Nanobody design against a phage head-tail adaptor

Target, a phage head-tail adaptor or one domain of it: MKIGKMDKRITLLRPIPSEDGYGGFHTDYEEEGKIWAQVIQTNYAEQEAQGTLMNREQLRLKIRPRKDIRRGWQFKLSGEIYEIETVDNTYRDSTTLIVHRYEQGV

Starting nanobody, numbered sequentially along the chain: QVQLQESGGGLVQAGGSLRLSCAASGNISDISTMGWYRQAPGKEREFVAGIFYDAGAYADSVKGRFTISRDNAKNTVYLQMNSLKPEDTAVYYCAARKRFSSYPYWGQGTQVTVSS

Predicted starting complex, target first:
């Protein structure tokens, strides 16, 4: 792992769901710690989300290997919140995250 | 948009078990939440169990007896109901929501009857 390329500090957030009485959840987040990450790709695209066409930022990040992160976790990076779509653990020396942010803040 | 189909209900003696299934179809790529509600005759519908991606939550009345699980490849949620009591008799409804949406999708319901 080349730690010198991991120059972004992210704060991991684990979802804590509770029901809302109407078929869904209020989802709170618990901080799980701060880690170093490398942003290896940034894409901007129009994408349908919840029936609405929206611009969204998608990132590919590399972090040190770990197996606890799941889809639906979030992290803070530079004041923005990203939600994790994909966790790729196929490589032994790293974990790759595909994450997104919509134009609306938390 | 999203269609939900419950199955697995029926008649069972107290102390028995049932497994409910709910399969989602249609425009399902961004469903973040699936779960179960129930309604007994003359009572309000109440939350039973739900799952946000891989994180589950349960009503106090079913903790330790019911287990929710999700098969993302099949877009199906399951409710394993053990140690059933007559008080568990109700119509069980599947519910689903997409991420960042306030619109719930509901199934038609499946009857669970627990005899003493």
């Amino acid at each position: 792992m080349k730690i010198g390329k991991m120059d972004k500090r992210i704060t991991l957030l684990r979802p804590i769901p509770s029901e809302d009485g109407y078929g869904g959840f209020h989802t709170d987040y618990e901080e799980e710690g701060k880690i170093w990450a490398q942003v290896i790709q940034t894409n901007y695209a129009e994408q349908e989300a919840q029936g609405t066409l929206m611009n969204r930022e998608q990132l590919r990040l590399k972090i040190r290997p770990r197996k606890d992160i799941r889809r639906g976790w979030q992290f803070k990076l530079s004041g923005e919140i990203y939600e994790i779509e994909t966790v790729d653990n196929t490589y032994r020396d790293s974990t790759t995250l595909i994450v997104h942010r919509y134009e609306q803040g938390v | 948009q999203v269609q939900l189909q419950e199955s697995g209900g029926g008649l069972v003696q107290a102390g028995g078990s049932l497994r409910l299934s709910c399969a989602a179809s249609g425009n399902i790529s961004d469903i973040s939440t699936m779960g179960w509600y129930r309604q007994a005759p003359g009572k309000e519908r109440e939350f039973v169990a739900g799952i946000f991606y891989d994180a589950g939550a349960y009503a106090d009345s079913v903790k330790g007896r019911f287990t929710i699980s999700r098969d993302n490849a099949k877009n199906t949620v399951y409710l394993q109901m053990n140690s059933l009591k007559p008080e568990d008799t109700a119509v069980y409804y599947c519910a689903a929501r997409k991420r960042f949406s306030s619109y719930p999708y509901w199934g038609q319901g499946t009857q669970v009857t627990v005899s003493s």

All structures and binding effects described here were computed, not measured.

Trial 1 made the change F100L in the nanobody's CDR3, and the modelled interaction got weaker. F100 had rested against the target's Y102, whereas the leucine variant had no reliable binding pose. A flat ring probably suited that tyrosine better than a branched chain. The starting design remained the reference.

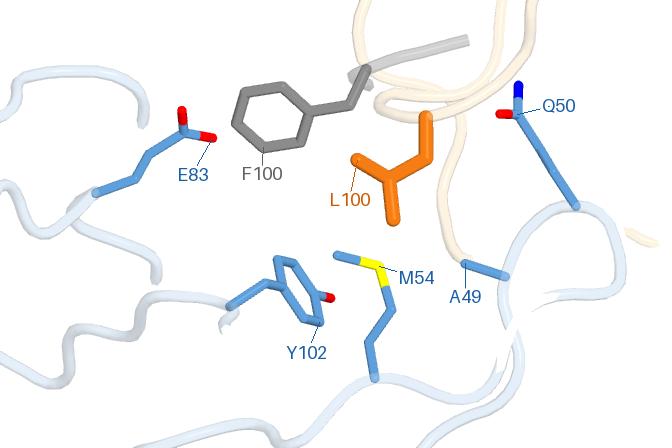
F100L near target Q50, E83 and Y102, with the old side chain gray, the new one orange and target residues blue. Dashes in these pictures mark polar contacts in a single prediction; a bond that most other predictions lack is treated as absent in the text.

Trial 2 introduced R97K/Y103E in CDR3 and was predicted to boost binding greatly. R97 had formed a salt bridge with target D20 and touched G24. K97 lay against target F25 instead, as the nanobody's Y37 and A95 now did too. Position 103 had no steady contact either way. Closer packing around F25 may have outweighed the lost salt bridge, though neither change was tested alone. This design became the reference.

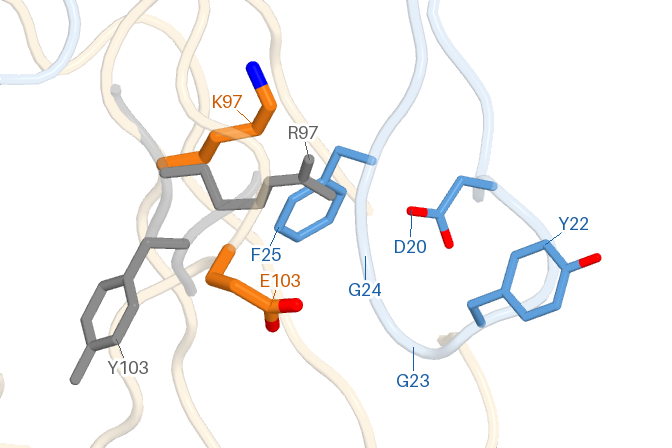
R97K/Y103E with target D20, G23, G24 and F25.

In trial 3, the CDR3 change P104S was predicted to be harmless, with no clear benefit. Proline had only grazed the target's G23 and G24 loop, and serine grazed G24, so little contact was at stake. The reference kept P104.

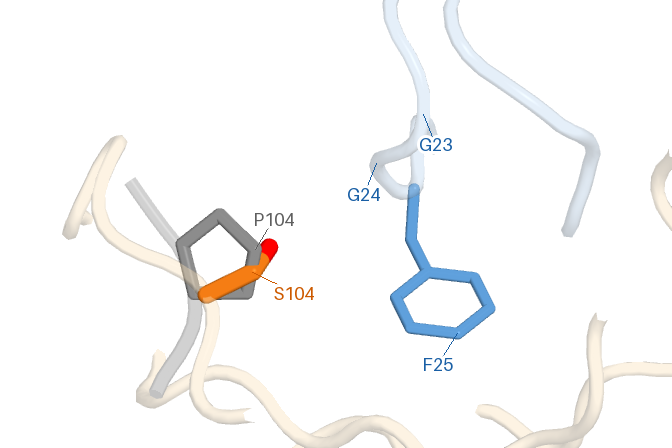
P104S beside target G23, G24 and F25.

With F100Y in trial 4, the modelled interaction got stronger. Phenylalanine had touched target Q50 and Y102 and made a backbone hydrogen bond with Q50. Tyrosine kept the Y102 packing and hydrogen-bonded to target H100, while the Q50 contacts dropped out of this model. Its hydroxyl plausibly added a polar anchor without sacrificing the ring. Y100 joined the reference.

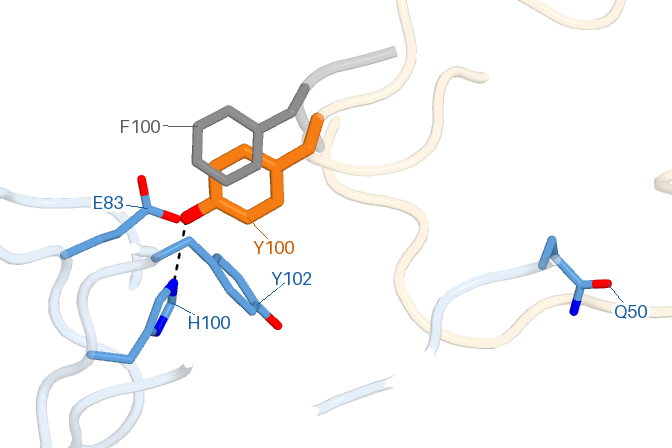
F100Y among target Q50, E83, H100 and Y102.

Trial 5 tested Y53R in CDR2, which was predicted to be severely damaging. Y53 had packed against target R71 and G72, and the variant could not be placed with confidence. Arginine likely fitted poorly because it removed the ring and brought a positive charge next to R71.

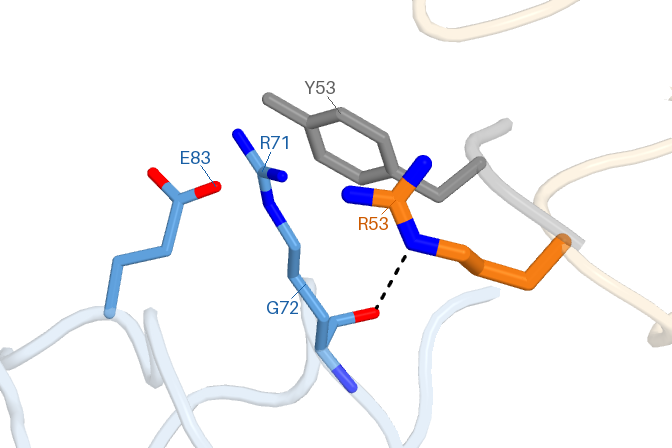
Y53R near target R71, G72 and E83.

R99S/Y100G, in trial 6, was predicted to diminish binding sharply. The nanobody's R99 had hydrogen-bonded to target Y29 and made a salt bridge with E83, while Y100 engaged target H100 and Y102. No dependable pose emerged. Serine and glycine were presumably too small to replace these contacts, but their separate costs were unknown.

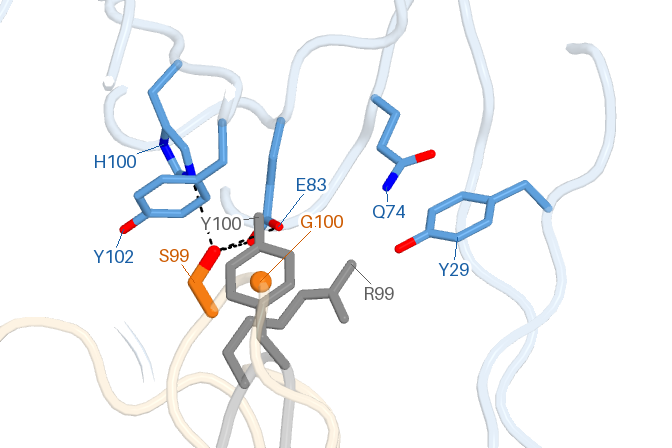
R99S/Y100G with target Y29, E83, H100 and Y102.

Trial 7 tried Y100I, and the modelled interaction got weaker. Isoleucine packed against target Q50 but gave up both the H100 hydrogen bond and the Y102 contact. Together with the leucine result, this suggested that the position needed an aromatic ring and not merely a hydrophobic side chain.

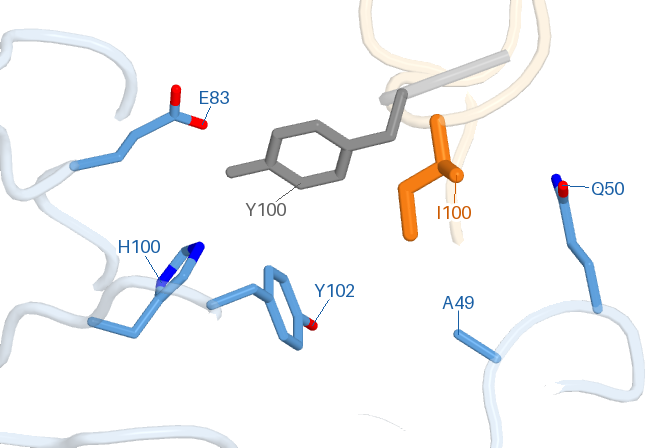
Y100I near target Q50, H100 and Y102.

Trial 8 combined S32A in CDR1 with Y100F/S102T in CDR3 and was predicted to be very harmful. F100 kept target Y102 but traded the H100 hydrogen bond for a backbone bond with Q50. A32 had no steady contact, and T102 only brushed Q50. Elsewhere, the nanobody's Y37 gained a hydrogen bond to the target's G23 backbone, but A95 and K97 left F25, and D54 lost a salt bridge with target R70. Undoing trial 4 probably explained only part of so large a drop.

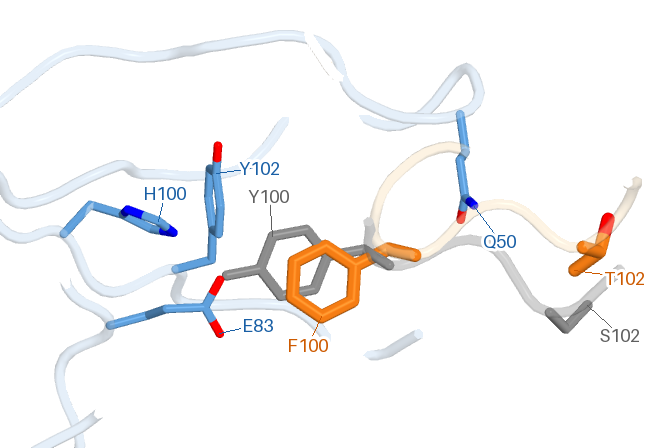
Y100F/S102T with target Q50, H100 and Y102.

In trial 9, R99Y/Y100R was predicted to be highly damaging. The exchange left the loop with the same residue types but no credible pose. Their order evidently mattered, perhaps because the positive charge had to face target E83 and the ring had to face Y102.

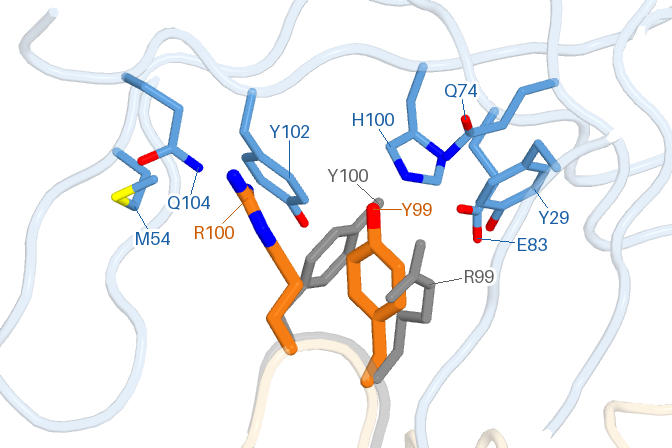
R99Y/Y100R laid onto the earlier design's pose, with target Y29, E83, H100 and Y102.

Trial 10 paired T33G in CDR1 with R99T, and the modelled interaction got far weaker. T33 had packed against target F25, and R99 had reached Y29 and E83. The variant's placement was uncertain. Glycine offered no side chain for F25 and threonine no charge for E83, so either change could have been responsible.

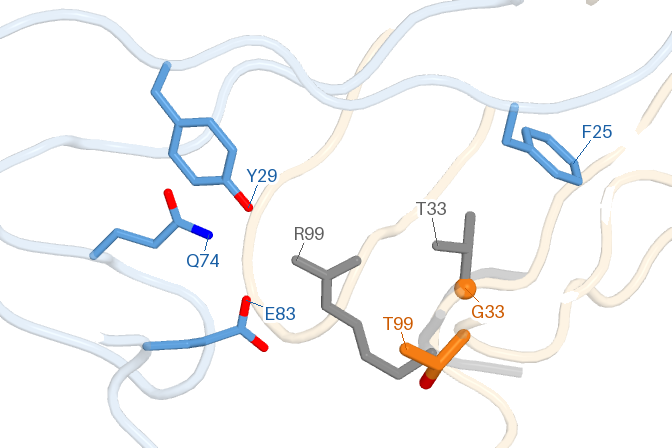
T33G/R99T laid onto the earlier design's pose, with target F25, Y29 and E83.

The CDR2 pair Y53T/A55Q, in trial 11, was predicted to diminish binding greatly. Y53 had covered target R71 and G72, and A55 had touched P17. The model found no trustworthy pose. Threonine may have been too short to replace the ring, or glutamine too large and polar beside the proline.

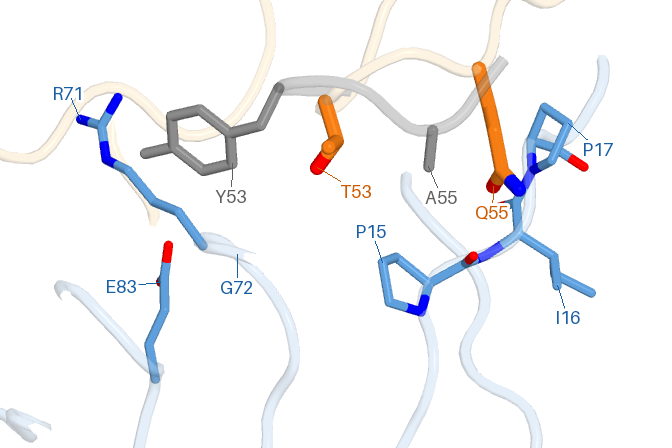
Y53T/A55Q near target P17, R71 and G72.

Trial 12 brought together D54S/G56S in CDR2 and S101G in CDR3, and was predicted to be helpful. D54 had packed against target R70 and formed a salt bridge with it, whereas S54 scarcely reached it. Position 56 grazed target P17 before and after, and G101 picked up a faint contact with Q50. These contacts did not explain the gain, though the salt bridge appeared dispensable. All three changes entered the reference.

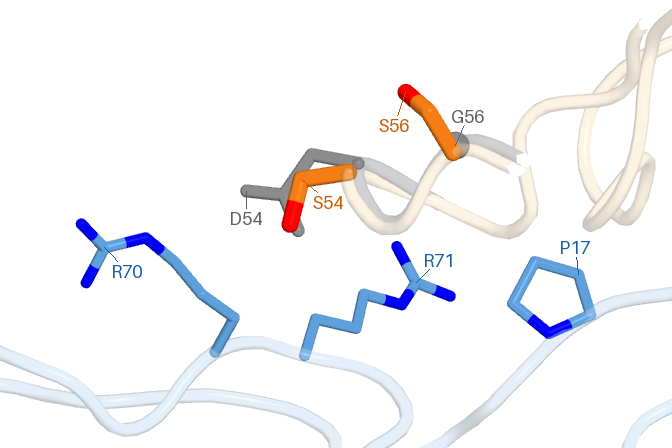
D54S/G56S with target P17, R70 and R71.

With G35L/F52N in trial 13, the modelled interaction got much weaker. G35 in CDR1 had barely met target F25, while F52 in CDR2 had spread across P15, P17, T27 and G72. No convincing pose remained. Leucine might have crowded F25, and the small, polar asparagine was probably a poor cover for the prolines.

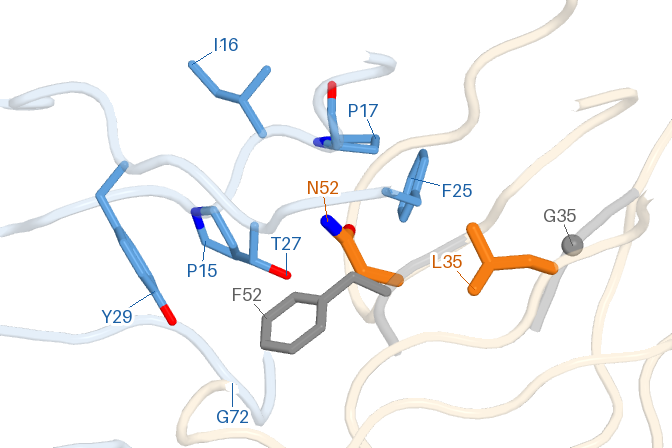
G35L/F52N among target P15, P17, F25, T27 and G72.

Trial 14 made the CDR2 changes Y53F/A57V, which were predicted to be very harmful. F53 kept the packing on target R71 and G72, and V57 added F25 to alanine's contact with P17. However, the nanobody's A95 and K97 lost F25, and Y37 lost its hydrogen bond to the target's G24 backbone. The bulkier valine may have displaced F25 from its partners, although a cost from the missing tyrosine hydroxyl could not be excluded.

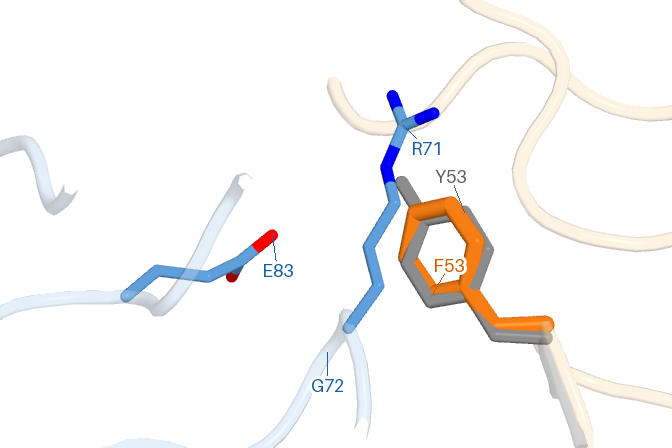
Y53F near target R71, G72 and E83.

Y53Q/P104L, in trial 15, was predicted to be severely damaging. Y53 had lain against target R71 and G72, and P104 had skimmed G23 and G24. The variant had no reliable pose. Losing the ring again seemed a likely cause, but the larger residue at 104 may have contributed.

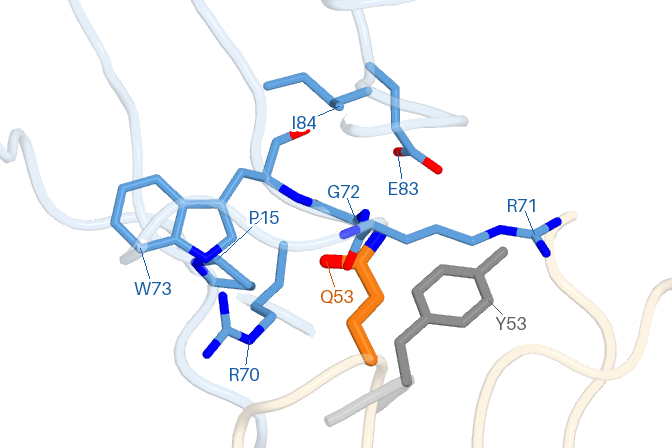
Y53Q laid onto the earlier design's pose, with target R70, R71, G72 and E83.

In trial 16, S54I/P104L was predicted to diminish binding sharply. Both new side chains made fuller contact than the old ones, I54 with target R70 and L104 with F25, so lost packing did not account for the result. Since serine had been tolerated at both positions, added hydrophobic bulk at one or both may have been the problem.

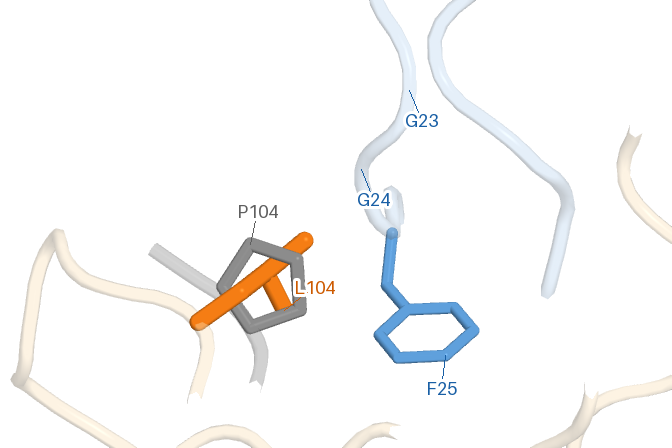
P104L beside target G23, G24 and F25.

Trial 17 altered CDR2 with F52G/Y53I/A57E, and the modelled interaction got far weaker. The original residues had together covered target P15, P17, T27, R71 and G72, and the variant could not be positioned with any certainty. Removing both rings and putting a charge beside P17 probably dismantled this patch, with no way to apportion the loss.

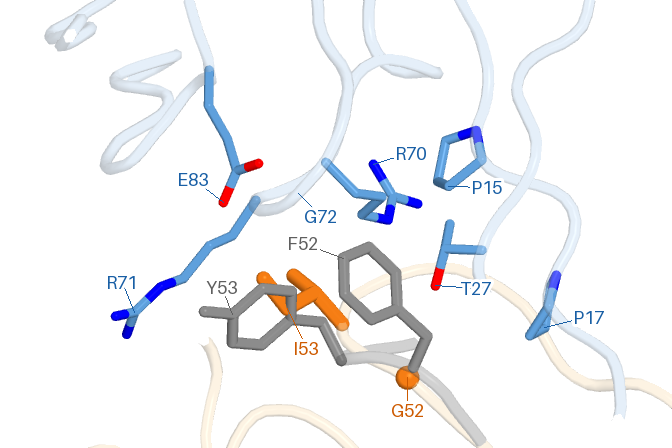
F52G/Y53I laid onto the earlier design's pose, with target P15, P17, T27, R71 and G72.

Trial 18 tested F52H, which was predicted to be highly damaging. Histidine kept target P15, P17 and T27 and hydrogen-bonded to T27, but no longer reached G72. The nanobody's A55 gained contact with P15, while R99 lost its hydrogen bond to target Y29 and its packing on E83, and came close to the like-charged R71. The smaller, more polar ring seemed to shift the interface enough to disturb CDR3.

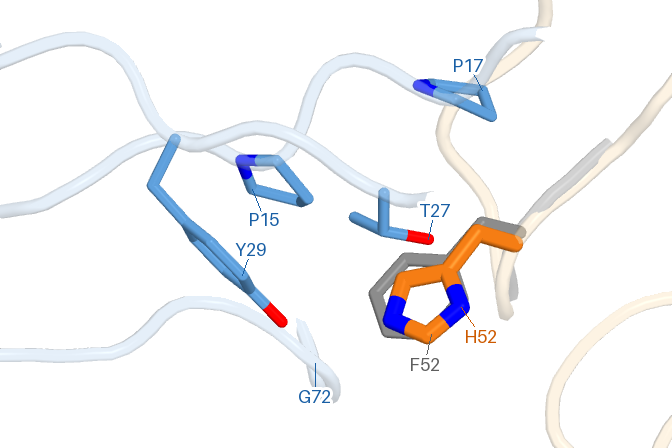
F52H among target P15, P17, T27, Y29 and G72.

The best design was the reference from trial 12, carrying D54S/G56S/R97K/F100Y/S101G/Y103E. It was predicted to bind far better than the start, with a confidently modelled interface in which Y100 again showed the backbone hydrogen bond with target Q50.

Final sequence: QVQLQESGGGLVQAGGSLRLSCAASGNISDISTMGWYRQAPGKEREFVAGIFYSASAYADSVKGRFTISRDNAKNTVYLQMNSLKPEDTAVYYCAAKKRYGSEPYWGQGTQVTVSS

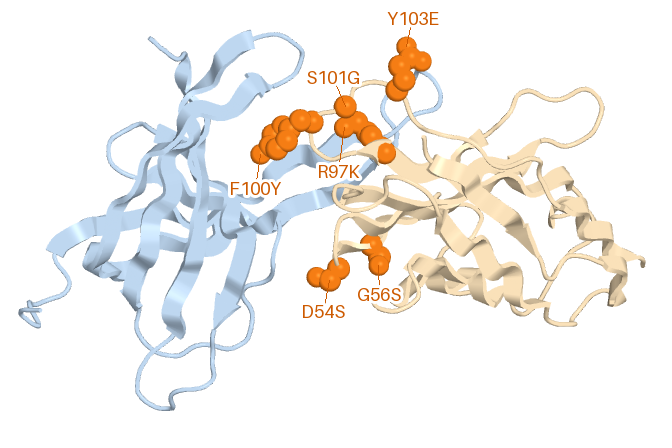
The whole final complex, with the target pale blue, the nanobody pale orange and side chains that differ from the start as orange spheres.

Overall, the predictions favored a binder that enclosed the target's F25, here using T33, K97, A95 and the framework residues Y37 and F47, while Y37 and W106 held the neighboring glycine loop. In CDR2 they favored a nonpolar aromatic ring at 52, over the target's P15, P17, T27 and G72, and tyrosine at 53 against R71 and G72. In CDR3 they favored tyrosine at 100, for packing on target Y102 and hydrogen bonding to H100. Arginine at 99 supplied the reach and charge for target Y29 and E83, although it was never changed alone.

The predictions argued against arginine at 53, a polar replacement at 52 and aliphatic side chains at 100. Extra bulk at 35, 54, 55, 57 or 104 also looked risky, though that evidence came only from combined changes. Salt bridges to the target's D20 and R70 appeared expendable, and a new contact did not make up for disturbing the packing around F25 or the hold of R99.